Scientist: The target is a phage-like protein from Lactobacillus, possibly just one domain of it.

Target sequence: MNLPKLDRAKTYENVRYFFKNNKTFDHYLEFSGENRFDIKSPRLEPTGTNKINFNTKENEMMKILHAQKIVYCVCVAINQCMNSPRRPYKKILIENFINLNTVSDISSMIGYSFSRTYRFKKEACIEFAQRFWVVQYQNNVSDVINLLAFNDHTPVKDM

Starting minibinder: MNVKDAVIAVAEFVDENPQLSDEVVEELKEILTEVEKEYDENPTPENEQDLIDFLLGLIEYYGQ

Modelled complex:
Amino acid sequence: MNLPKLDRAKTYENVRYFFKNNKTFDHYLEFSGENRFDIKSPRLEPTGTNKINFNTKENEMMKILHAQKIVYCVCVAINQCMNSPRRPYKKILIENFINLNTVSDISSMIGYSFSRTYRFKKEACIEFAQRFWVVQYQNNVSDVINLLAFNDHTPVKDM
Amino acid sequence: MNVKDAVIAVAEFVDENPQLSDEVVEELKEILTEVEKEYDENPTPENEQDLIDFLLGLIEYYGQ
């Protein structure tokens, strides 16, 4: 049995959609009560971060806690990404998806051309997708968000 | 050829290729906006050639 190869183009598109304005990540941020600009690094569990009203029904509380765990996993995965002068993936992810700077802005920050910075963004998204999947597993996320896509499609026998 | 010509070439490529998925079309449109911004902010001949080569490369990649 041949192992499927990662579909890098589709994986990149899944990451783009996940972070797209008013889409997946924004909905998790809203439901979790977290502010986008505060997620640049993992947070301690301070008393002021829990937005759950004690009058919230148990099902709604579990959804809020799930969203908080997803946001935490995003933070951890971004922070695990490579961040060296030759591969500045973490910097690109934070600046583009968290700080909402354009590729043009980022290219000036990291000292690369627009086209090279765009290529680095695609590579950074691929690394993020792999790390985000692992981090969710490590944190016992019940409804894992899988951004990875594969070429040549897995056999459809069970699908 | 200049950046504007390359932008037009990508836009025409999108119009001529209705088989492109919605995701690819949206990505290409976003790229065109960012390229125009990048050229406006950094209009050097070297950067212009980098942007032209990048845009023509997209046409080649998605045209296969």
């Amino acid at each position: 049995m041949n192992l499927p190869k990662l579909d890098r183009a589709k994986t990149y598109e899944n990451v783009r959609y996940f972070f797209k304005n008013n889409k997946t990540f924004d909905h998790y941020l809203e439901f979790s009560g977290e502010n986008r600009f505060d997620i640049k690094s993992p947070r301690l569990e301070p008393t002021g971060t829990n937005k759950i009203n004690f009058n919230t029904k148990e099902n709604e509380m579990m959804k809020i806690l799930h969203a908080q765990k997803i946001v935490y996993c995003v933070c951890v995965a971004i922070n695990q990404c490579m961040n060296s002068p030759r591969r500045p993936y973490k910097k690109i992810l934070i600046e583009n998806f968290i700080n909402l700077n354009t590729v043009s802005d980022i290219s000036s920050m990291i000292g690369y051309s627009f086209s090279r910075t765009y290529r680095f963004k695609k590579e950074a998204c691929i690394e993020f997708a792999q790390r985000f999947w692992v981090v969710q597993y490590q944190n016992n996320v019940s409804d894992v968000i899988n951004l990875l896509a594969f070429n040549d499609h897995t056999p459809v026998k069970d699908m | 050829m200049n950046v504007k010509d390359a932008v037009i070439a990508v836009a025409e490529f999108v119009d001529e290729n209705p088989q492109l998925s919605d995701e690819v079309v949206e990505e290409l449109k976003e790229i065109l906006t960012e390229v125009e911004k990048e050229y406006d902010e950094n209009p050097t001949p070297e950067n212009e050639q980098d942007l032209i080569d990048f845009l023509l490369g997209l046409i080649e990649y998605y045209g296969q």

Colleague: All the structures and outcomes here are computed, so each verdict comes from a prediction rather than a measurement.

Scientist: What happens to the starting binder with Lys37→Arg in helix 2 and Phe54→Leu in helix 3?

Colleague: That design ranks worse. In the starting binder, Lys37 hydrogen-bonds to the target's Thr102 and forms a salt bridge with its Asp105, while Phe54 rests against the target's Phe114, Ser115 and Tyr118. Arginine keeps the charge, but leucine gives up the flat ring, which may matter beside aromatic partners. The variant cannot be placed reliably, and either replacement could be responsible.

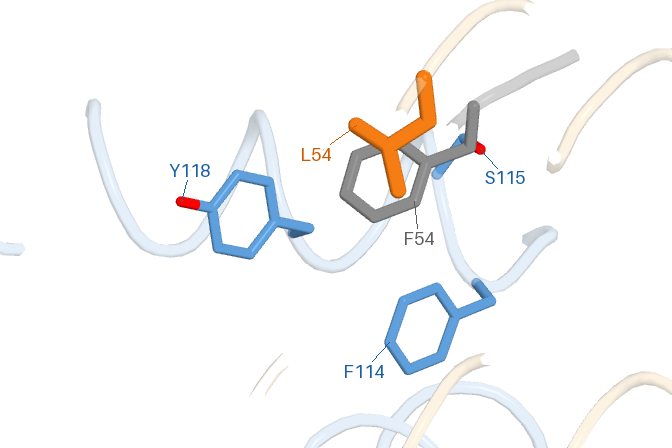
Phe54→Leu near the target's Phe114, Ser115 and Tyr118, with the old side chain in gray, the new one in orange and target residues in blue. In every panel, a dashed line is a polar contact in that particular model; only those that persist from model to model count as bonds in the text.

Scientist: And Phe54→Tyr alone?

Colleague: The predicted loss is large. Tyrosine only adds a hydroxyl to the ring, yet the binding arrangement becomes uncertain. I infer that the space by the target's Phe114 and Tyr118 suits an unmodified nonpolar ring, with little room or no partner for the hydroxyl.

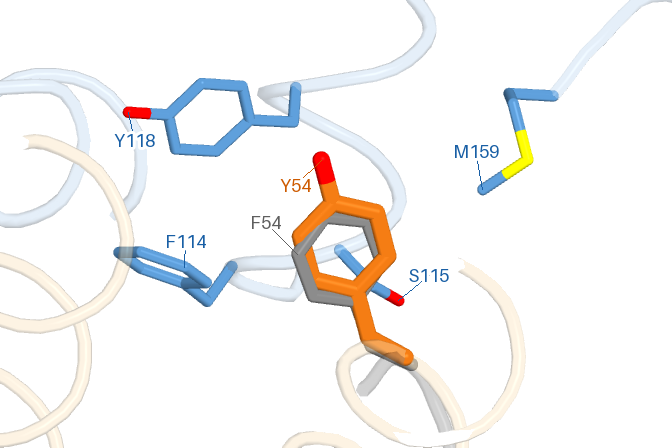
Phe54→Tyr with the target's Phe114, Ser115, Tyr118 and Met159.

Scientist: How about Glu41→Ser in helix 2 together with Phe54→Val?

Colleague: It comes out far behind the starting binder, which remains the current lead. Glu41 hydrogen-bonds to the target's Ser104, though it lies near the like-charged Asp105. Serine removes that charge but shortens the reach, and valine probably cannot cover the surface that Phe54 does. With no dependable model of the complex, I cannot divide the blame.

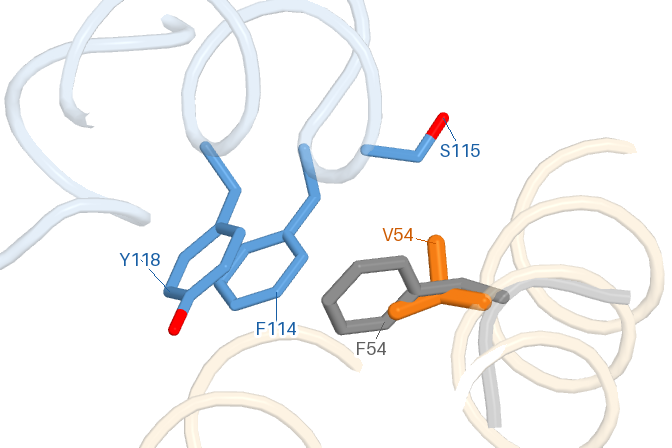
Phe54→Val, with the variant laid onto the earlier design's pose, beside the target's Phe114, Ser115 and Tyr118.

Scientist: What do Ile31→His and Lys37→Tyr do, both in helix 2?

Colleague: The pair is predicted to be strongly deleterious. Ile31 lies against the target's Tyr118, and histidine makes that position more polar. Tyrosine at 37 has no positive charge to offer the target's Asp105. Either could hurt, but the new contacts are too uncertain to read.

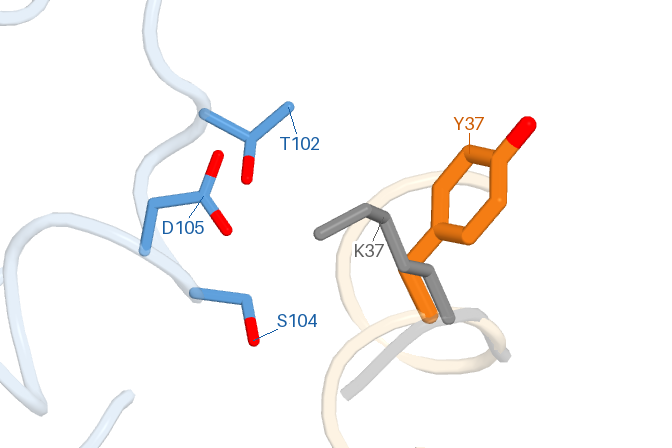
Lys37→Tyr, with the variant laid onto the earlier design's pose, near the target's Thr102, Ser104 and Asp105.

Scientist: What about Glu38→Ser, on the same helix?

Colleague: That gives a large predicted gain and becomes the current lead. Glu38 hydrogen-bonds to the target's Ser104 and presses against both it and Phe114. Serine keeps only the Phe114 contact, while the binder's Lys37 now settles against Ser104. Perhaps a long, charged side chain beside that ring costs more than its hydrogen bond returns, and a small, neutral one lets the helix sit more comfortably.

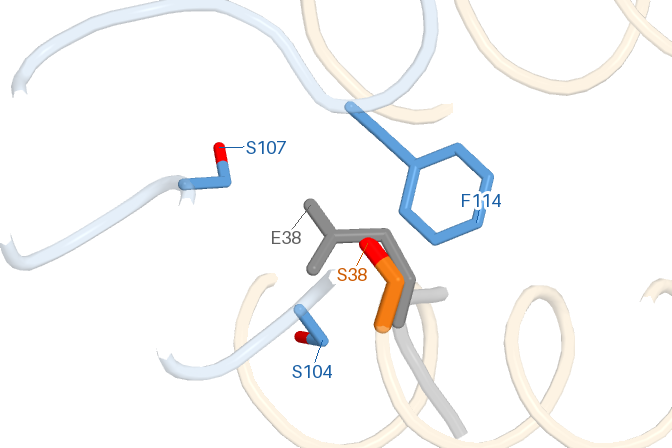
Glu38→Ser among the target's Ser104, Ser107 and Phe114.

Scientist: With Ser38 carried forward, how do Glu23→Asn and Glu30→Tyr fare, earlier in helix 2?

Colleague: They rank worse than the current lead. Glu23 touches the target's like-charged Glu13, whereas asparagine only grazes Lys10, Glu13 and Arg16. Glu30 has a salt bridge to the target's Arg16, which tyrosine gives up for a faint contact with Lys121. The binder's Glu27 picks up a bridge to Arg16, but its Lys37 loses touch with Ser104. Losing the charge at 30 may outweigh any relief at 23, though the two are not separated.

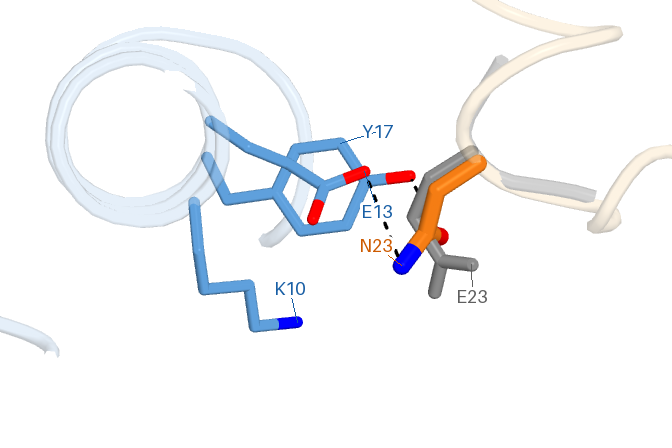
Glu23→Asn near the target's Lys10, Glu13 and Tyr17.

Scientist: And Glu41→Lys with Leu51→Trp, the latter in helix 3?

Colleague: The predicted effect is strongly negative, and the binder has no clear placement. Lysine would give up Glu41's hydrogen bond to the target's Ser104 but offer a complementary charge to Asp105. Leu51 sits against the target's Phe114, where tryptophan may be too bulky. The pair cannot tell us how lysine would do alone.

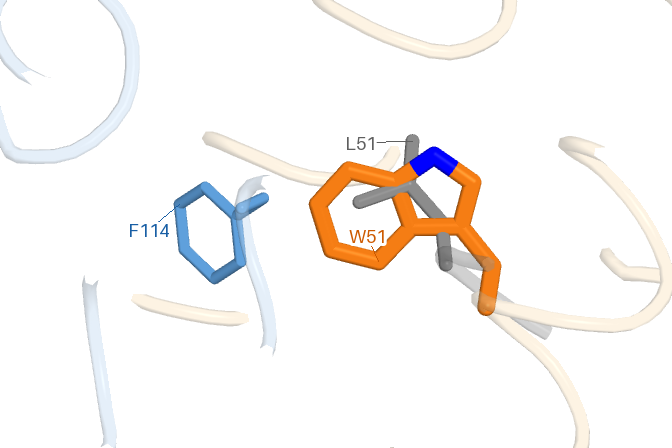
Leu51→Trp beside the target's Phe114.

Scientist: What does Asp50→Glu do in helix 3?

Colleague: It comes out far behind in the prediction. Asp50 hydrogen-bonds to the backbone of the target's Phe114 and Ser115, and to the Ser115 side chain. Glutamate touches and hydrogen-bonds to Ser113 and Ser115 but loses the backbone bonds, and the binder's Ser38 parts from Phe114. Since the charge is unchanged, length is the likely issue: aspartate seems to put its carboxylate just where the backbone at the start of that target helix can use it.

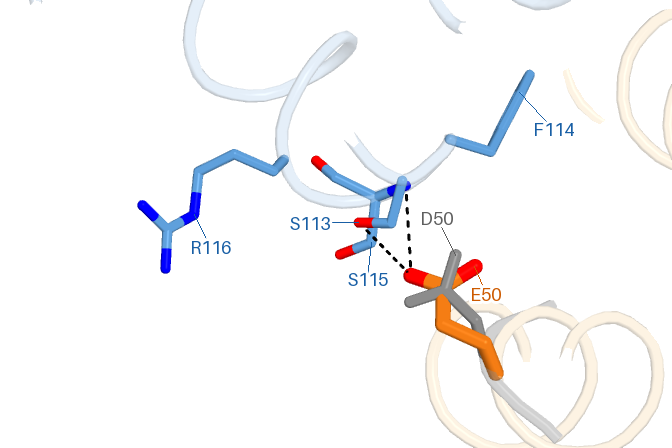
Asp50→Glu with the target's Ser113, Phe114, Ser115 and Arg116.

Scientist: How do Glu26→His and Ile31→Ala compare with the current lead?

Colleague: They rank much worse, leaving the complex poorly defined. In the current lead, Glu26 only brushes the target's Arg16, while Ile31 rests on Tyr118. Alanine would strip away most of that nonpolar contact, so I suspect it, but histidine also removes a negative charge near Arg16 and cannot be cleared.

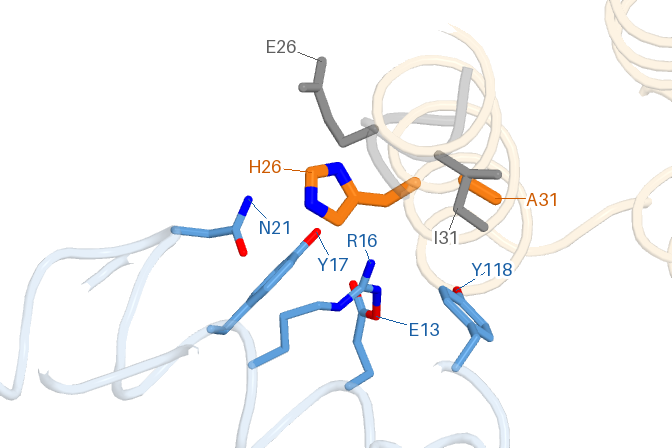
Glu26→His and Ile31→Ala with the target's Glu13, Arg16, Tyr17, Asn21 and Tyr118.

Scientist: What about Glu34→Arg, in the middle of helix 2?

Colleague: A large predicted loss follows. Glu34 lies against the target's Val103 and Phe114, and with arginine the binder finds no convincing position. The longer side chain may not fit there, or its positive charge may be unsuitable. The prediction does not distinguish these.

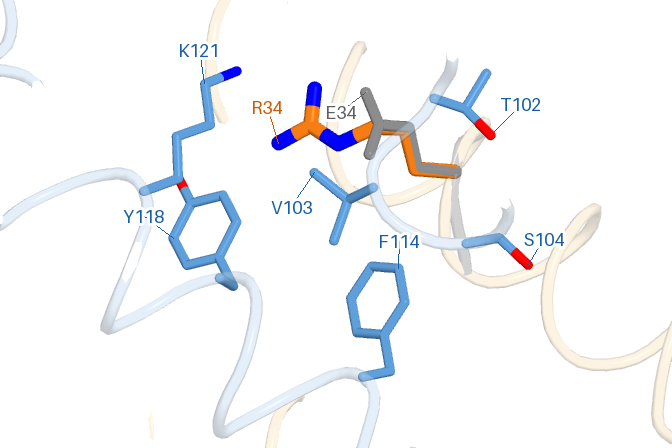
Glu34→Arg, with the variant laid onto the earlier design's pose, near the target's Thr102, Val103, Ser104, Phe114, Tyr118 and Lys121.

Scientist: And Glu27→His, further back along that helix?

Colleague: It is predicted to be strongly deleterious. Glu27 runs alongside the target's Arg16 and hydrogen-bonds to Tyr118. A stiff histidine ring might fit that space poorly, but the variant's placement is too doubtful to show it.

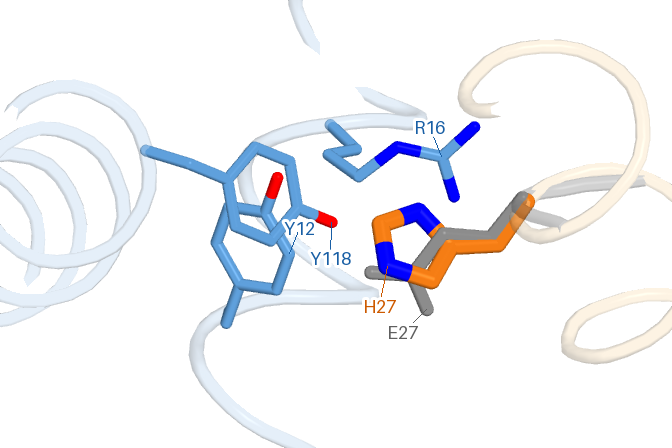
Glu27→His, with the variant laid onto the earlier design's pose, near the target's Tyr12, Arg16 and Tyr118.

Scientist: What if it is Glu27→Leu?

Colleague: That ranks far worse too, again without a trustworthy arrangement. Leucine cannot hydrogen-bond to the target's Tyr118, although it could in principle lie against the hydrocarbon part of Arg16. The contacts do not establish why it does so poorly in this design.

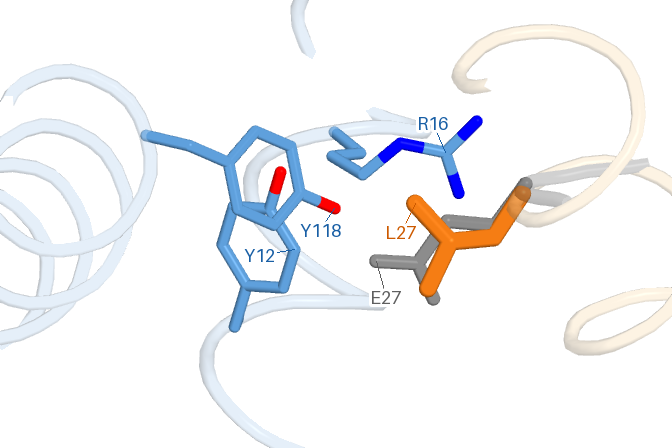
Glu27→Leu, with the variant laid onto the earlier design's pose, near the target's Tyr12, Arg16 and Tyr118.

Scientist: How about Val24→Ile with Glu27→Met, both in helix 2?

Colleague: This design comes out ahead and becomes the current lead. Ile24, like the valine before it, makes only glancing contact with the target's Glu13. Met27 stays against Arg16 and drops the hydrogen bond to Tyr118, so that bond is dispensable here. The contacts offer no clear reason for the gain, and neither replacement can take the credit alone.

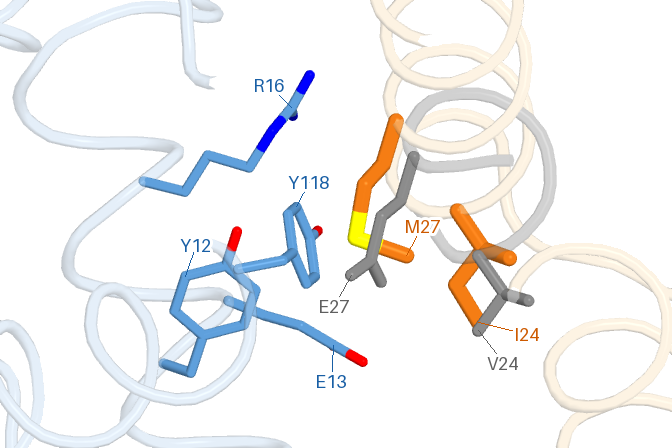
Glu27→Met and Val24→Ile with the target's Tyr12, Glu13, Arg16 and Tyr118.

Scientist: Building on that, what do Glu34→Asp and Glu41→Arg do?

Colleague: The predicted effect is positive, so both enter the current lead. Glu34 simply touches the target's Thr102, Val103 and Phe114. The shorter Asp34 hydrogen-bonds to Thr102 and Ser104 and to the backbone of Val103 and Ser104, while staying against Phe114. Arg41 trades glutamate's hydrogen bond to Ser104 for a salt bridge with Asp105, turning a likely repulsion into an attraction. The binder's Lys37 loses its contact with Ser104. Both replacements make chemical sense, but their shares are unknown.

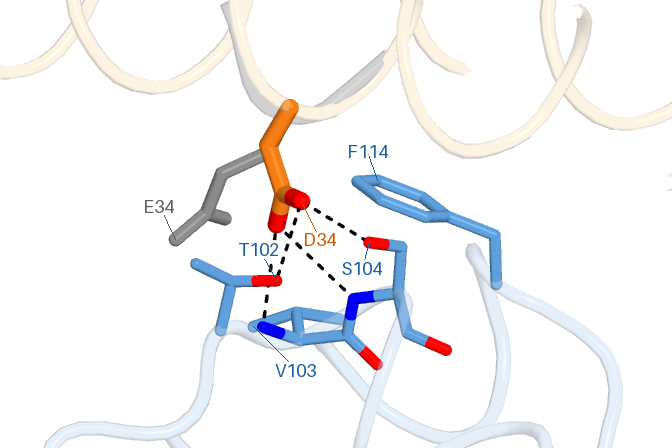
Glu34→Asp with the target's Thr102, Val103, Ser104 and Phe114.

Scientist: What is the result of Glu30→Arg with Asp50→Thr?

Colleague: The design falls far behind in the prediction. Glu30 forms salt bridges with the target's Arg16 and Lys20, which arginine would be expected to repel, and threonine lacks the carboxylate that Asp50 presents to Phe114 and Ser115. The binder adopts a different pose, with Arg30 against the target's Gln80 and Thr50 against Trp133. Removing two polar anchors at once may explain the move.

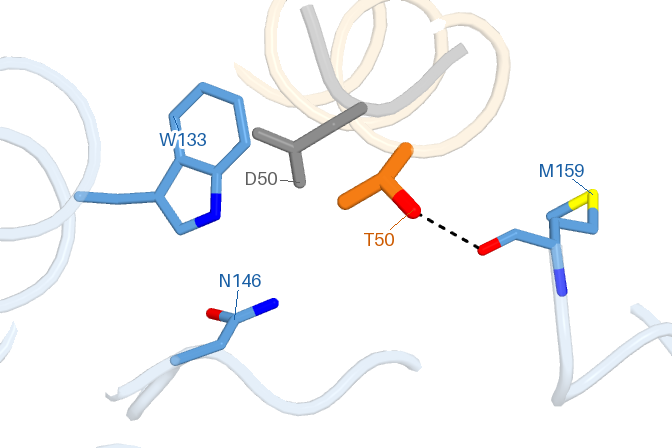
Asp50→Thr, with the old binder laid onto the new pose, near the target's Trp133, Asn146 and Met159.

Scientist: And Met27→Leu?

Colleague: It is predicted to be neutral, so the current lead keeps methionine. Leucine rests against the target's Arg16 just as methionine does, and the binder's Arg41 gains a hydrogen bond to the backbone of Ser104. Leucine at 27 ranked far worse before Ile24, Asp34 and Arg41 were present, so its effect appears to depend on the rest of the binder.

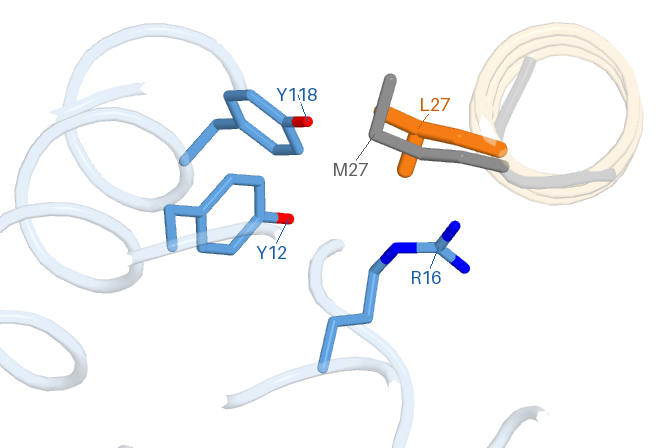
Met27→Leu beside the target's Tyr12, Arg16 and Tyr118.

Scientist: What about Met27→Arg with Arg41→Pro?

Colleague: That pair ranks much worse. Arginine at 27 would bring a positive charge up to the target's Arg16, while proline removes the salt bridge to Asp105 and tends to disrupt helices. The binder shifts: Arg27 now touches the target's Met82, forms a salt bridge with Glu127 and hydrogen-bonds to Gln130, close to the like-charged Arg131. Pro41 has no lasting target contact. Either replacement could drive the shift.

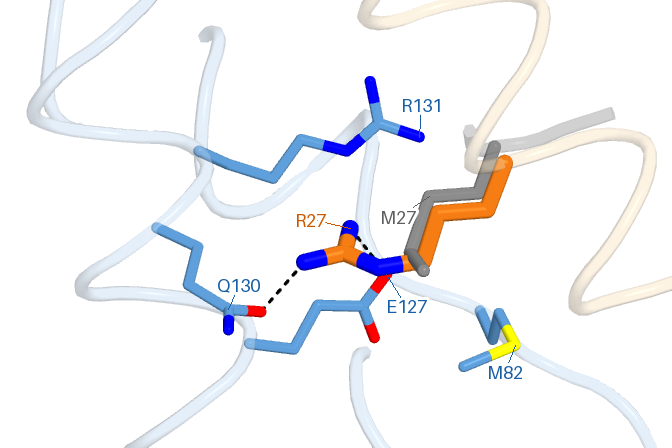
Met27→Arg, with the old binder laid onto the new pose, near the target's Met82, Glu127, Gln130 and Arg131.

Scientist: And Lys37→Met with Ser38→Gly?

Colleague: The predicted loss is large. Methionine cannot reproduce Lys37's hydrogen bond to the target's Thr102 or its salt bridge with Asp105. Glycine removes the side chain touching Phe114 and may loosen the helix. The binder ends up in another pose, with Met37 just skimming the target's Gln138 and Gly38 its Tyr137. The two effects cannot be separated.

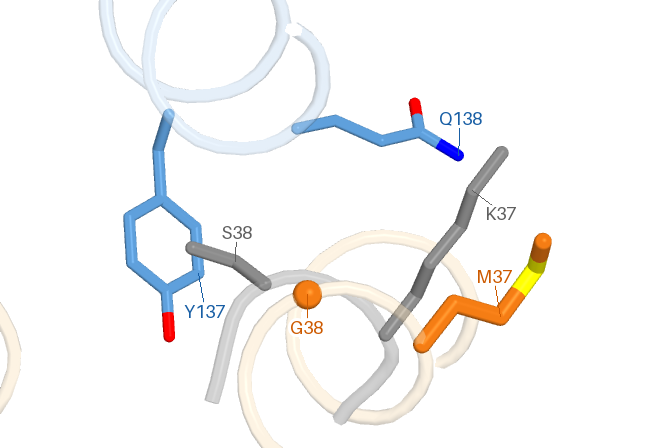
Lys37→Met and Ser38→Gly, with the old binder laid onto the new pose, near the target's Tyr137 and Gln138.

Scientist: Which design is the best overall?

Colleague: The one carrying Val24→Ile, Glu27→Met, Glu34→Asp, Glu38→Ser and Glu41→Arg. It ranks far better than the starting binder, and its interface is predicted with confidence.

Final sequence: MNVKDAVIAVAEFVDENPQLSDEIVEMLKEILTDVEKSYDRNPTPENEQDLIDFLLGLIEYYGQ

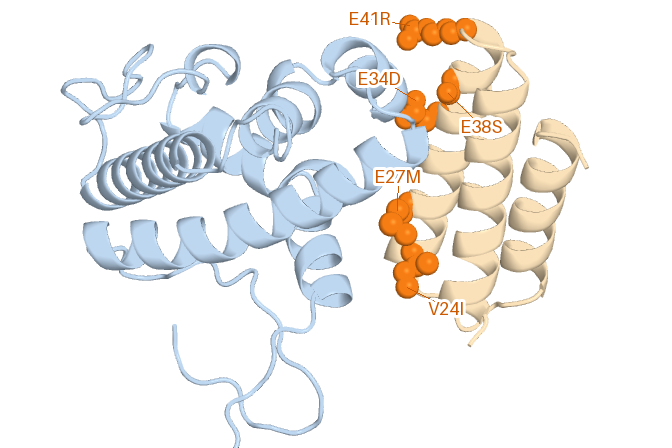
The whole final complex, with the target in pale blue, the binder in pale orange and side chains that differ from the start as orange spheres.

Scientist: So what does this target want from a binder?

Colleague: The predictions favor nonpolar cover for the target's Phe114 and Tyr118, supplied by the binder's Ile31, Val35, Leu51 and Phe54, with a small, neutral serine at 38. They favor short carboxylates that reach the target's backbone: Asp50 at Phe114 and Ser115, and Asp34 at Val103 and Ser104. Around these, the best design matches charges, with Glu30 facing the target's Arg16 and Lys20, and Lys37 and Arg41 facing its Asp105. In that setting, methionine or leucine at 27 can lie along Arg16.

The clearest things to avoid in the binder are tyrosine at 54, glutamate at 38 or 50, and arginine at 34, along with histidine or leucine at 27 without the later replacements. Evidence from paired replacements is less certain, but it argues against shrinking 31 or 54, enlarging 51, removing the charges at 30 or 37, and putting glycine or proline into helix 2.